The starting design was a nanobody, modelled against strands and adjoining loops of a quercetin dioxygenase-like cupin family protein from Actinomycetes.

Target sequence: MTSRSATGTGPAGRTAREADEARVLCDTRALAESPPLPGGVLWKLAESGRQLDANVVRLAPGDRITAHTETQLDVMLLVVSGDGVLGAGPADEPRPLTEGALAWLPHGAPRSITAGETGLTYVTVHPRRPGMRIGTRPGT

Starting design: DVQLQASGGGSVQAGGSLRLSCVASQNILSFIFMGWYRQVPGSQRERVALIVSKVPEYAGSVEGRFTISRDNAKNSIYLQMNNLKPEDSAVYYCRANGRNDYWGQGTQVTVSS

Here is the predicted structure of the unmutated complex.
């Protein structure tokens, strides 16, 4: 594929030039304002060659990510909308999560997340896992 | 301003039960979380139970014996305390956290051997 302008975008894919350019990936507030969706991953960074992973996640009111520990990767978490509580263990003080809160979740620190009455939508960003092998990416 | 009024403390023999109540002066759905804490003189206040929306969490020392609950219509939370032990003796405080952090005045619980 030597002529990039002549081929344009195929039906389901993007050109390599688009993948290499800075661009807006999504509007996280628009994702958070979507009509009532079940909780879950609303958006995930899927760029080939990425050095980071990122997710936009919604927890429905009262939903919980139970206590867990990420042993290798530091994680940053940004609250887009709603509220909830960040827990780090039974002895730790509850840490409120509100819109605009930026939380530091270092590797080795246990954490849990519980959504409040309005639900909780947040972004996580962390390094891509070492040694993760994505097989040959299919052409698009 | 928010007022939290805790009540229901008292004296009971070990193995007994008590139910604490905390009434808020505003709609409790406006808080991010509510909970119960306790303090023995000379010690730091410790978390006993927390409720976020409908999800409770407990200190290990009370899990299985205490139950936190919420009544939205009465703007109240409760702490049902069963199988009480002398080490549960303390002043119990309710807490509500949202835009601000509010504490009740406390209610004394005394458990005799």
């Amino acid at each position: 594929m030597t002529s990039r302008s002549a081929t344009g975008t195929g039906p389901a894919g993007r050109t390599a030039r688009e993948a290499d350019e800075a661009r807006v990936l999504c509007d996280t507030r628009a994702l958070a304002e979507s009509p009532p969706l079940p909780g879950g991953v609303l958006w995930k960074l899927a760029e080939s060659g990425r050095q980071l992973d990122a997710n936009v996640v919604r927890l429905a009111p009262g939903d919980r990510i139970t206590a867990h520990t990420e042993t290798q990767l530091d994680v940053m978490l940004l609250v887009v909308s709603g509220d909830g509580v960040l827990g780090a263990g039974p002895a730790d003080e509850p840490r409120p999560l509100t819109e605009g809160a930026l939380a530091w979740l270092p590797h080795g620190a246990p954490r849990s997340i519980t959504a409040g009455e309005t639900g909780l939508t947040y972004v996580t960003v962390h390094p891509r896992r070492p040694g993760m092998r994505i097989g040959t990416r299919p052409g698009t | 301003d928010v007022q939290l009024q805790a009540s229901g403390g008292g004296s009971v023999q070990a193995g007994g039960s008590l139910r604490l109540s905390c009434v808020a002066s505003q709609n409790i759905l406006s808080f991010i979380f509510m909970g119960w804490y306790r303090q023995v003189p000379g010690s730091q206040r410790e978390r006993v139970a927390l409720i976020v929306s409908k999800v409770p969490e407990y200190a290990g020392s009370v899990e299985g014996r205490f139950t936190i609950s919420r009544d939205n219509a009465k703007n109240s939370i409760y702490l049902q305390m069963n199988n009480l032990k002398p080490e549960d003796s303390a002043v119990y405080y309710c807490r509500a956290n949202g835009r601000n952090d509010y504490w009740g005045q406390g209610t004394q619980v005394t458990v005799s051997s």

Numbering runs sequentially along each chain rather than by an antibody scheme, and residues are the binder's unless assigned to the target. F33, L50 and V52 covered a nonpolar patch formed by target V85 and P94. Toward the edges, R70 formed a salt bridge with target E117, and R95 with target E93. The structures and outcomes here were all computed, with a predicted interface score standing in for experiment. Each mutant was compared with the baseline, the best design up to that point.

The first mutant combined I32S, S53R, V55L and E57V. I32 had rested on target D83 and G84, S53 had hydrogen-bonded to target E117, V55 had lain against target G62 and T114, and E57 had grazed target R64. It was predicted to bind far more weakly, and no reliable complex emerged. Losing nonpolar surface in CDR1 while crowding CDR2 may have been responsible.

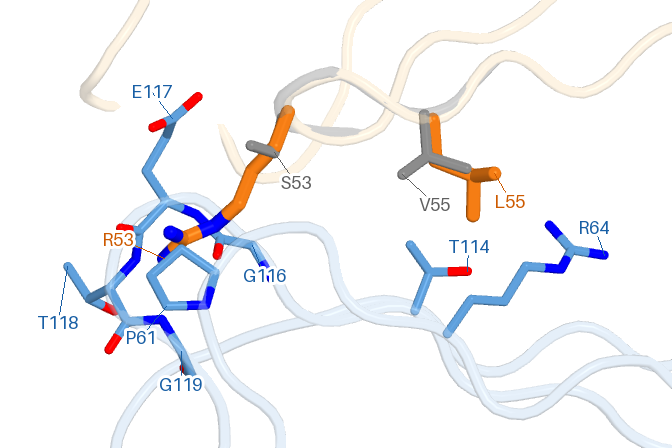
S53R and V55L overlaid on the earlier pose near target R64, T114 and E117, with old side chains gray, new ones orange and target residues blue. Only one of the repeated predictions is pictured each time, with dashes for its possible hydrogen bonds; the text counts only contacts that most of the models share.

F33Y, V52T and S53A altered the residues lying on target V85 and P94, on target V85 and T114, and on target G116 and E117, respectively. The mutant was greatly inferior by the score, and its placement was uncertain. Hydroxyl groups are costly to bury without partners, which may have counted against tyrosine and threonine on this patch.

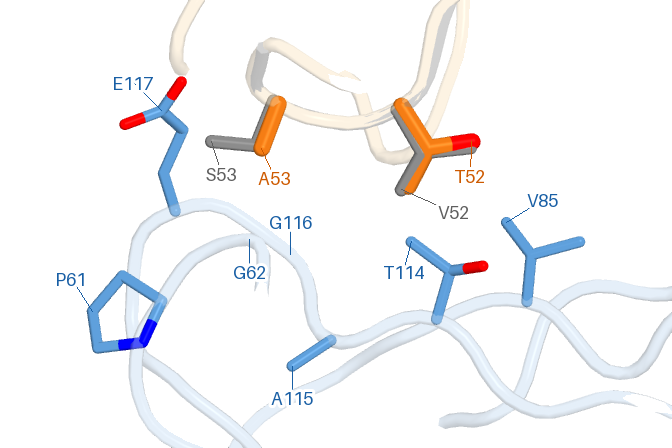
S53A and V52T beside target V85, T114, G116 and E117.

Next came V52S, K54L and R95A. V52 had covered target V85 and T114, K54 had brushed target P61 and G62, and R95 had paired with target E93. Predicted binding was much worse, with no dependable pose. The mutant had given up both nonpolar bulk and a charge pair, and either loss could have mattered.

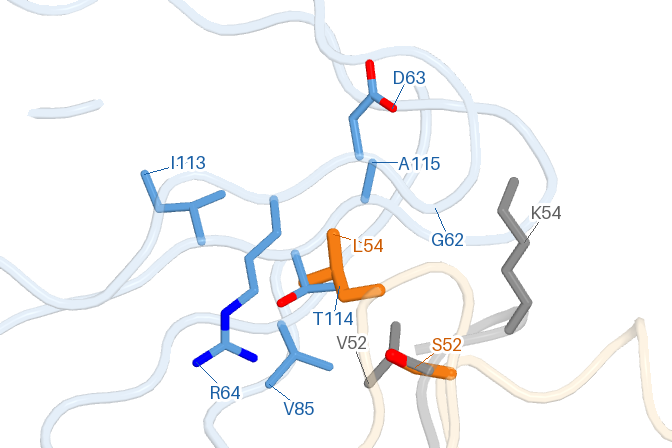
K54L and V52S overlaid on the earlier pose near target G62, V85 and T114.

V52G and S53F removed the side chain over target V85 and T114 and put a ring in place of the hydroxyl bonded to target E117. By the score this was far inferior, and the model could not settle on a complex. Glycine probably left a hollow, while phenylalanine could not replace the hydrogen bond.

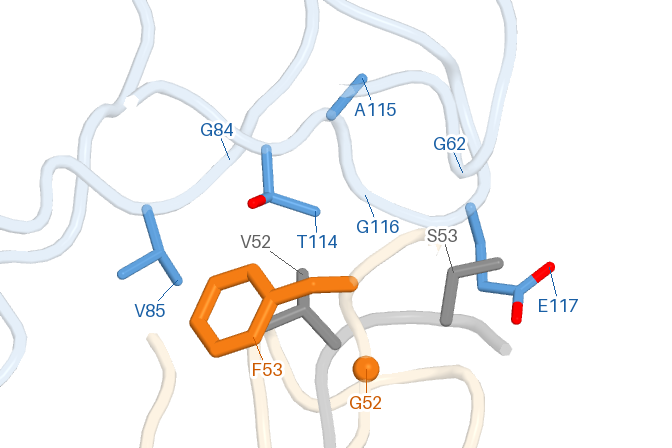
S53F and V52G overlaid on the earlier pose near target V85, T114 and E117.

Another mutant carried F33R, S53N, E57R and N97Q. F33 had covered target V85 and P94, S53 had bonded to target E117, and E57 and N97 had skimmed target R64 and P96, respectively. It was predicted to bind much more weakly and had no convincing orientation. Plausibly, one arginine put charge on the nonpolar patch and the other repelled target R64.

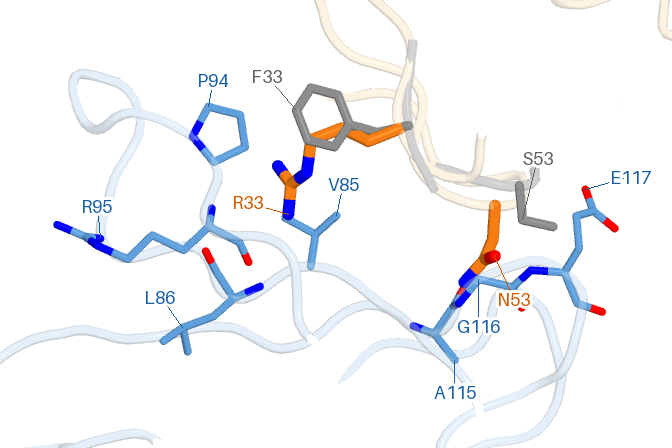
S53N and F33R overlaid on the earlier pose near target V85, P94 and E117.

L29R, S53H and P56A followed. L29 and S53 had both touched target E117, whereas P56 had no lasting contact. This mutant was predicted to bind more tightly and became the baseline. H53 kept the hydrogen bond and reached target P61 and G62, while R29 lay against target E117. Elsewhere, R47 met target P94 and E57 now paired with target R64. Broader coverage by histidine and a positive charge near the glutamate may both have helped, though neither was tested alone.

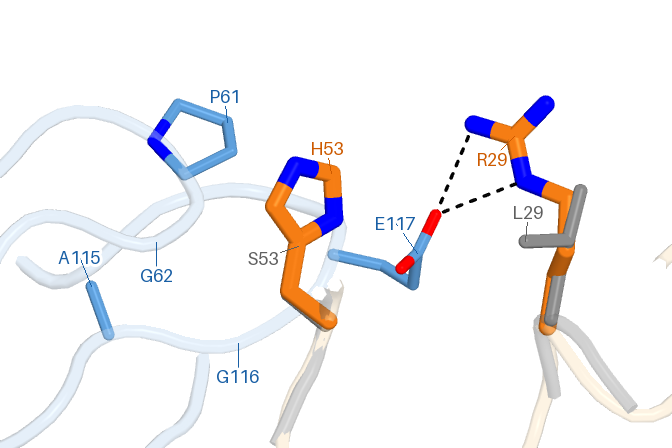
S53H and L29R beside target P61, G62 and E117.

E57D shortened the acid paired with target R64, and G98R added a side chain where there had been no steady contact. The result was superior by the score, so both changes were carried forward. D57 preserved the salt bridge and R98 formed one with target D83, although R47 left target P94. The added charge pair offered a likely, but unisolated, explanation.

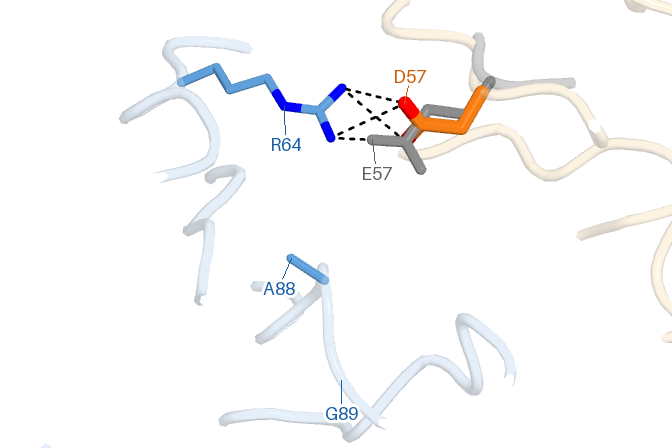
E57D beside target R64, A88 and G89.

F33T, L50F, H53Y and D57Y were then made together. F33 and L50 had shared target P94, H53 had bonded to target E117, and D57 had paired with target R64. The mutant was predicted to bind far worse and could not be placed with confidence. Trading a central ring for larger side chains elsewhere may have spoiled the fit, and the acid was gone too.

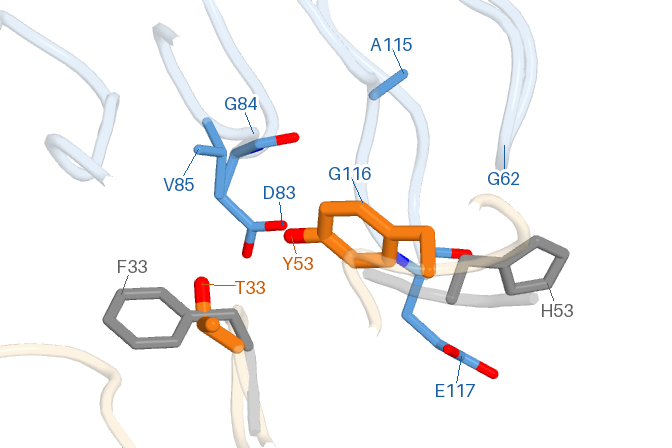
H53Y and F33T overlaid on the earlier pose near target G62, V85 and E117.

R29L, V55Q, D57Y and N97R replaced residues that had, in turn, formed a salt bridge with target E117, lain on target G62 and T114, paired with target R64, and grazed target P96. Predicted binding weakened sharply. L29 still touched target E117, Q55 kept only target T114, Y57 hydrogen-bonded to that threonine, and R97 rested on target P96. These contacts apparently could not make up for the lost salt bridges.

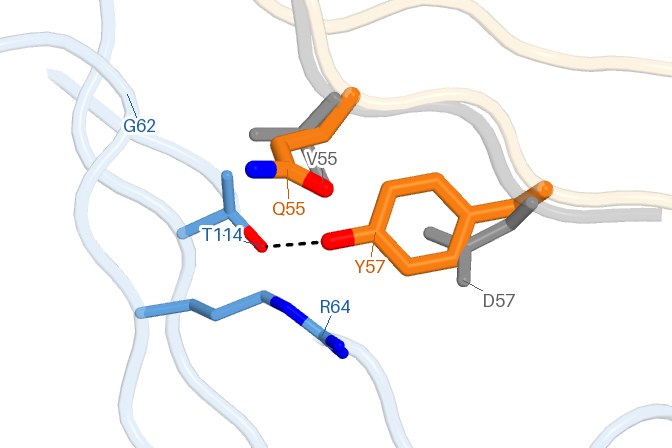
V55Q and D57Y beside target G62, R64 and T114.

In H53R, D57S and R98G, the outgoing residues had engaged target E117, R64 and D83, respectively. This combination was far inferior by the score and yielded no trustworthy pose. Earlier baselines had managed with G98, so suspicion fell more on the missing acid or on a poor fit for arginine at 53.

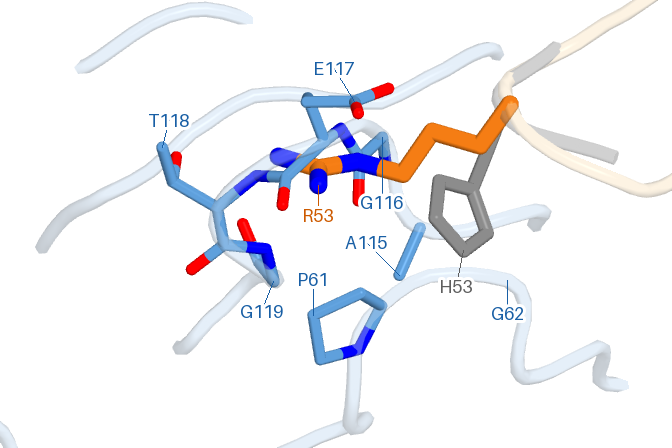
H53R overlaid on the earlier pose near target P61, G62 and E117.

I32V, D57H and R95K came next. I32 had spanned target D83, G84 and P96, while D57 and R95 had paired with target R64 and E93. The mutant was predicted to bind much worse, and its position was unresolved. Histidine lacks aspartate's negative charge, and lysine may not have reproduced arginine's reach and hydrogen bonding.

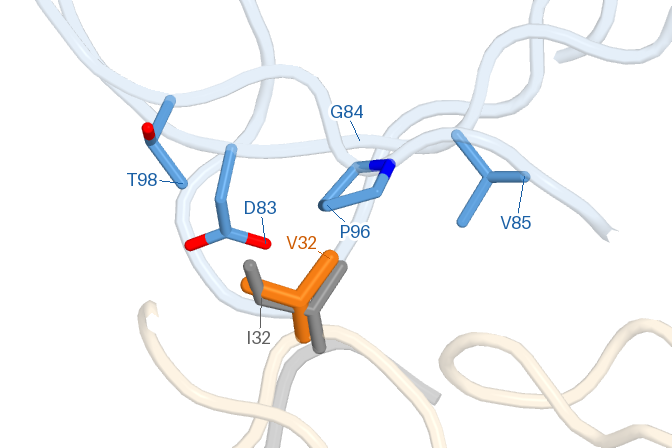
I32V beside target D83, G84 and P96.

L50A, V52I, V55L and N97L reshaped the nonpolar surface. L50 had touched target P94, V52 target V85 and T114, and V55 target G62 and T114, while N97 had skimmed target P96. The score placed this mutant far below the baseline. I52 kept valine's partners and L97 met target P94 and P96, but A50 lost contact and L55 moved to target R64. R99 gained a hydrogen bond to target T98 as R29 let go of target E117, suggesting that the binder had shifted into a poorer fit.

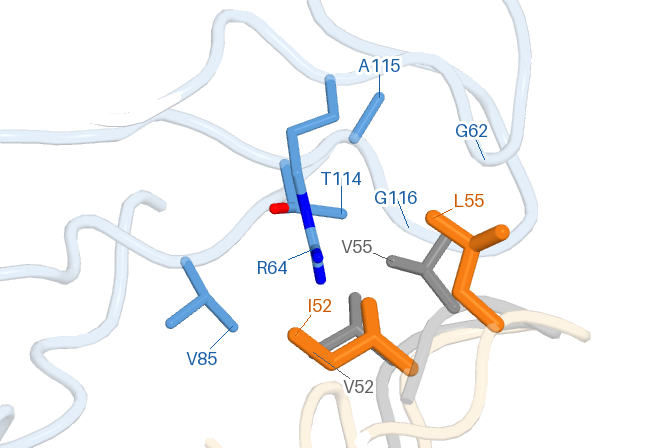
V52I and V55L beside target R64, V85 and T114.

V55A, R95P, N97W and R98K changed the valine on target G62 and T114, the asparagine near target P96, and the arginines paired with target E93 and D83. Binding was predicted to be far weaker. A55 scarcely reached the surface, and neither P95 nor K98 held a contact. W97 lay on target P96 and Y37 met target E93, evidently too little to offset the lost packing and charge pairs.

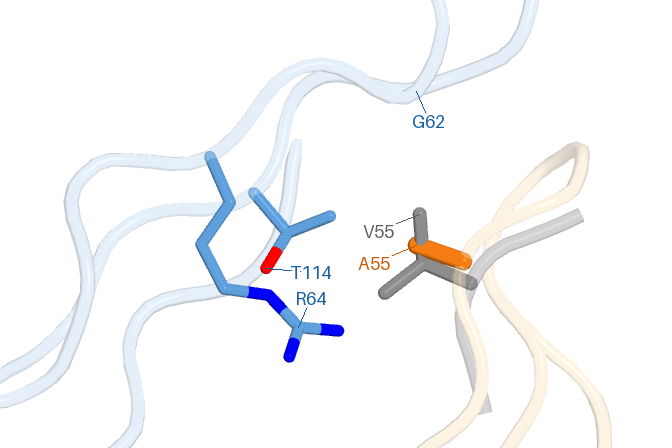
V55A beside target G62, R64 and T114.

With F33L, H53V, V55L and R95Y, the contacts at stake were target V85 and P94 for F33, target P61, G62 and E117 for H53, target G62 and T114 for V55, and target E93 for R95. The mutant proved greatly inferior by the score. L33 kept only target V85, V53 touched target E117 without a hydrogen bond, L55 again moved to target R64, and Y95 found no steady partner. Both shape and polar pairing seemed to suffer.

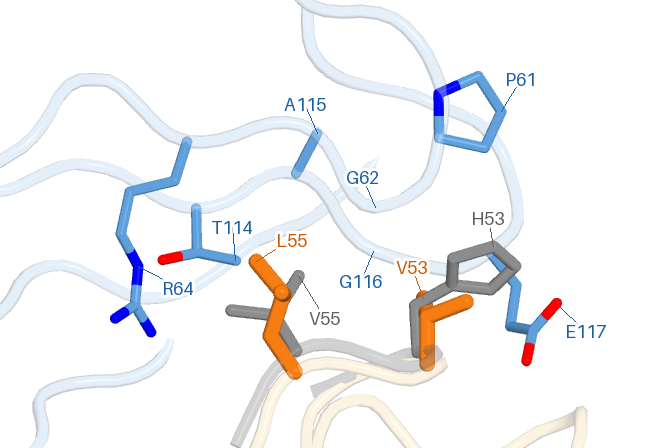
H53V and V55L beside target G62, R64, T114 and E117.

F33L and R98L put leucines in place of the ring on target V85 and P94 and the arginine paired with target D83. Predicted binding fell steeply, leaving no reliable pose. Since earlier baselines had lacked that arginine, the ring was perhaps the greater loss.

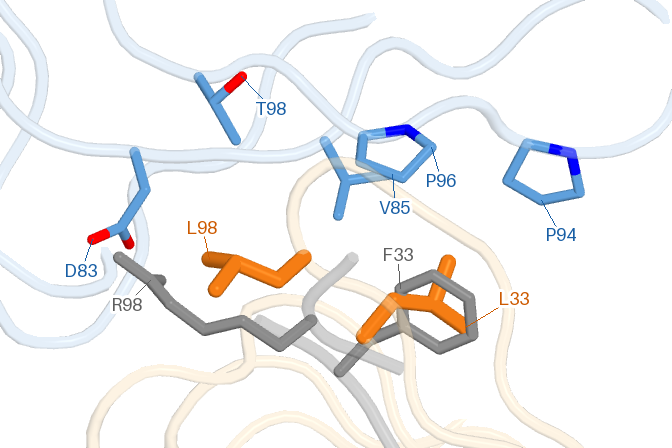
F33L and R98L beside target D83, V85 and P94.

I32V, H53A, R98L and N100S were also combined. I32 had touched target D83, G84 and P96, H53 and R98 had bonded to target E117 and D83, and N100 had no stable partner. This mutant was predicted to bind far worse. V32 retained isoleucine's contacts, but A53 lost target P61, G62 and the hydrogen bond, and L98 and S100 held nothing. Although N72 gained a hydrogen bond to target E117, the losses at 53 and 98 probably outweighed it.

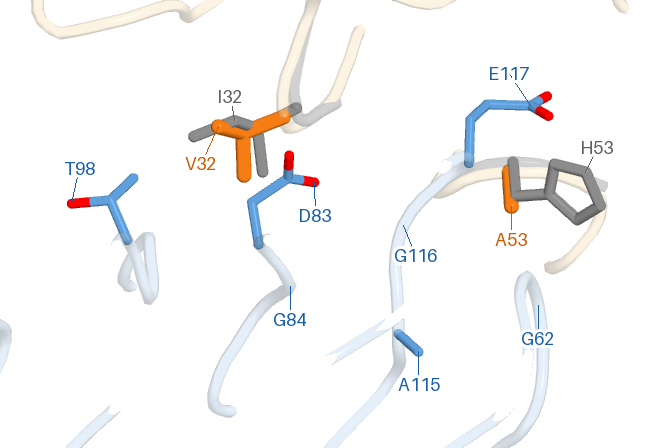
I32V and H53A beside target D83, G84, G116 and E117.

S30T, K54T, N97Y and N100G changed residues with no steady contact, apart from N97's light touch on target P96. The mutant was predicted to bind better and became the baseline. Y97 packed against target P96 and the other new residues stayed clear, while I32 left that proline and H53 lost its hydrogen bond. Aromatic rings pack well on proline, but R97, L97 and W97 had reached it in inferior mutants, so this contact alone did not explain the gain.

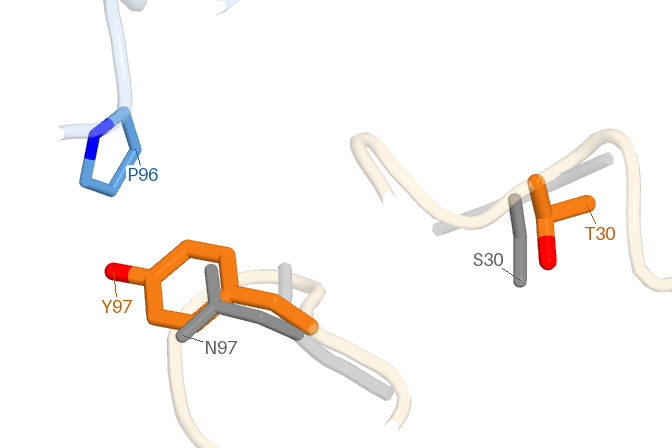
N97Y and S30T, with target P96.

That mutant was the best design overall, with a confidently modelled interface and far tighter predicted binding than the start. It carried L29R, S30T, S53H, K54T, P56A, E57D, N97Y, G98R and N100G.

Final design: DVQLQASGGGSVQAGGSLRLSCVASQNIRTFIFMGWYRQVPGSQRERVALIVHTVADYAGSVEGRFTISRDNAKNSIYLQMNNLKPEDSAVYYCRAYRRGDYWGQGTQVTVSS

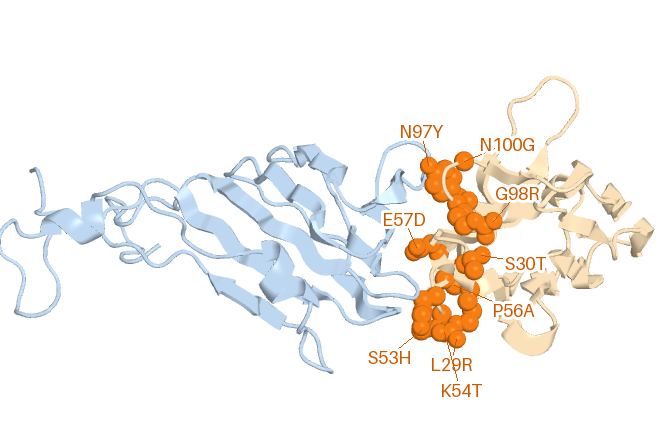
The final complex, with the target pale blue, the binder pale orange and side chains that differ from the start as orange spheres.

The predictions favored a closely fitted nonpolar center: F33, L50 and V52 over target V85 and P94, I32 on target D83 and G84, and V55 on target G62 and T114. Histidine at 53 suited the stretch across target P61, G62, G116 and E117, even without its hydrogen bond, and Y97 covered target P96.

Around that center they favored complementary charges: R29 and R70 for target E117, R47 for target D92, R95 for target E93, and an acid at 57 for target R64. R98 was retained, but its salt bridge with target D83 was not among the final contacts. Since changes always came in groups, these preferences remained inferences. The patterns to avoid were smaller or more polar residues in the center, resizing V55, and removing the acid at 57 or the arginine at 95.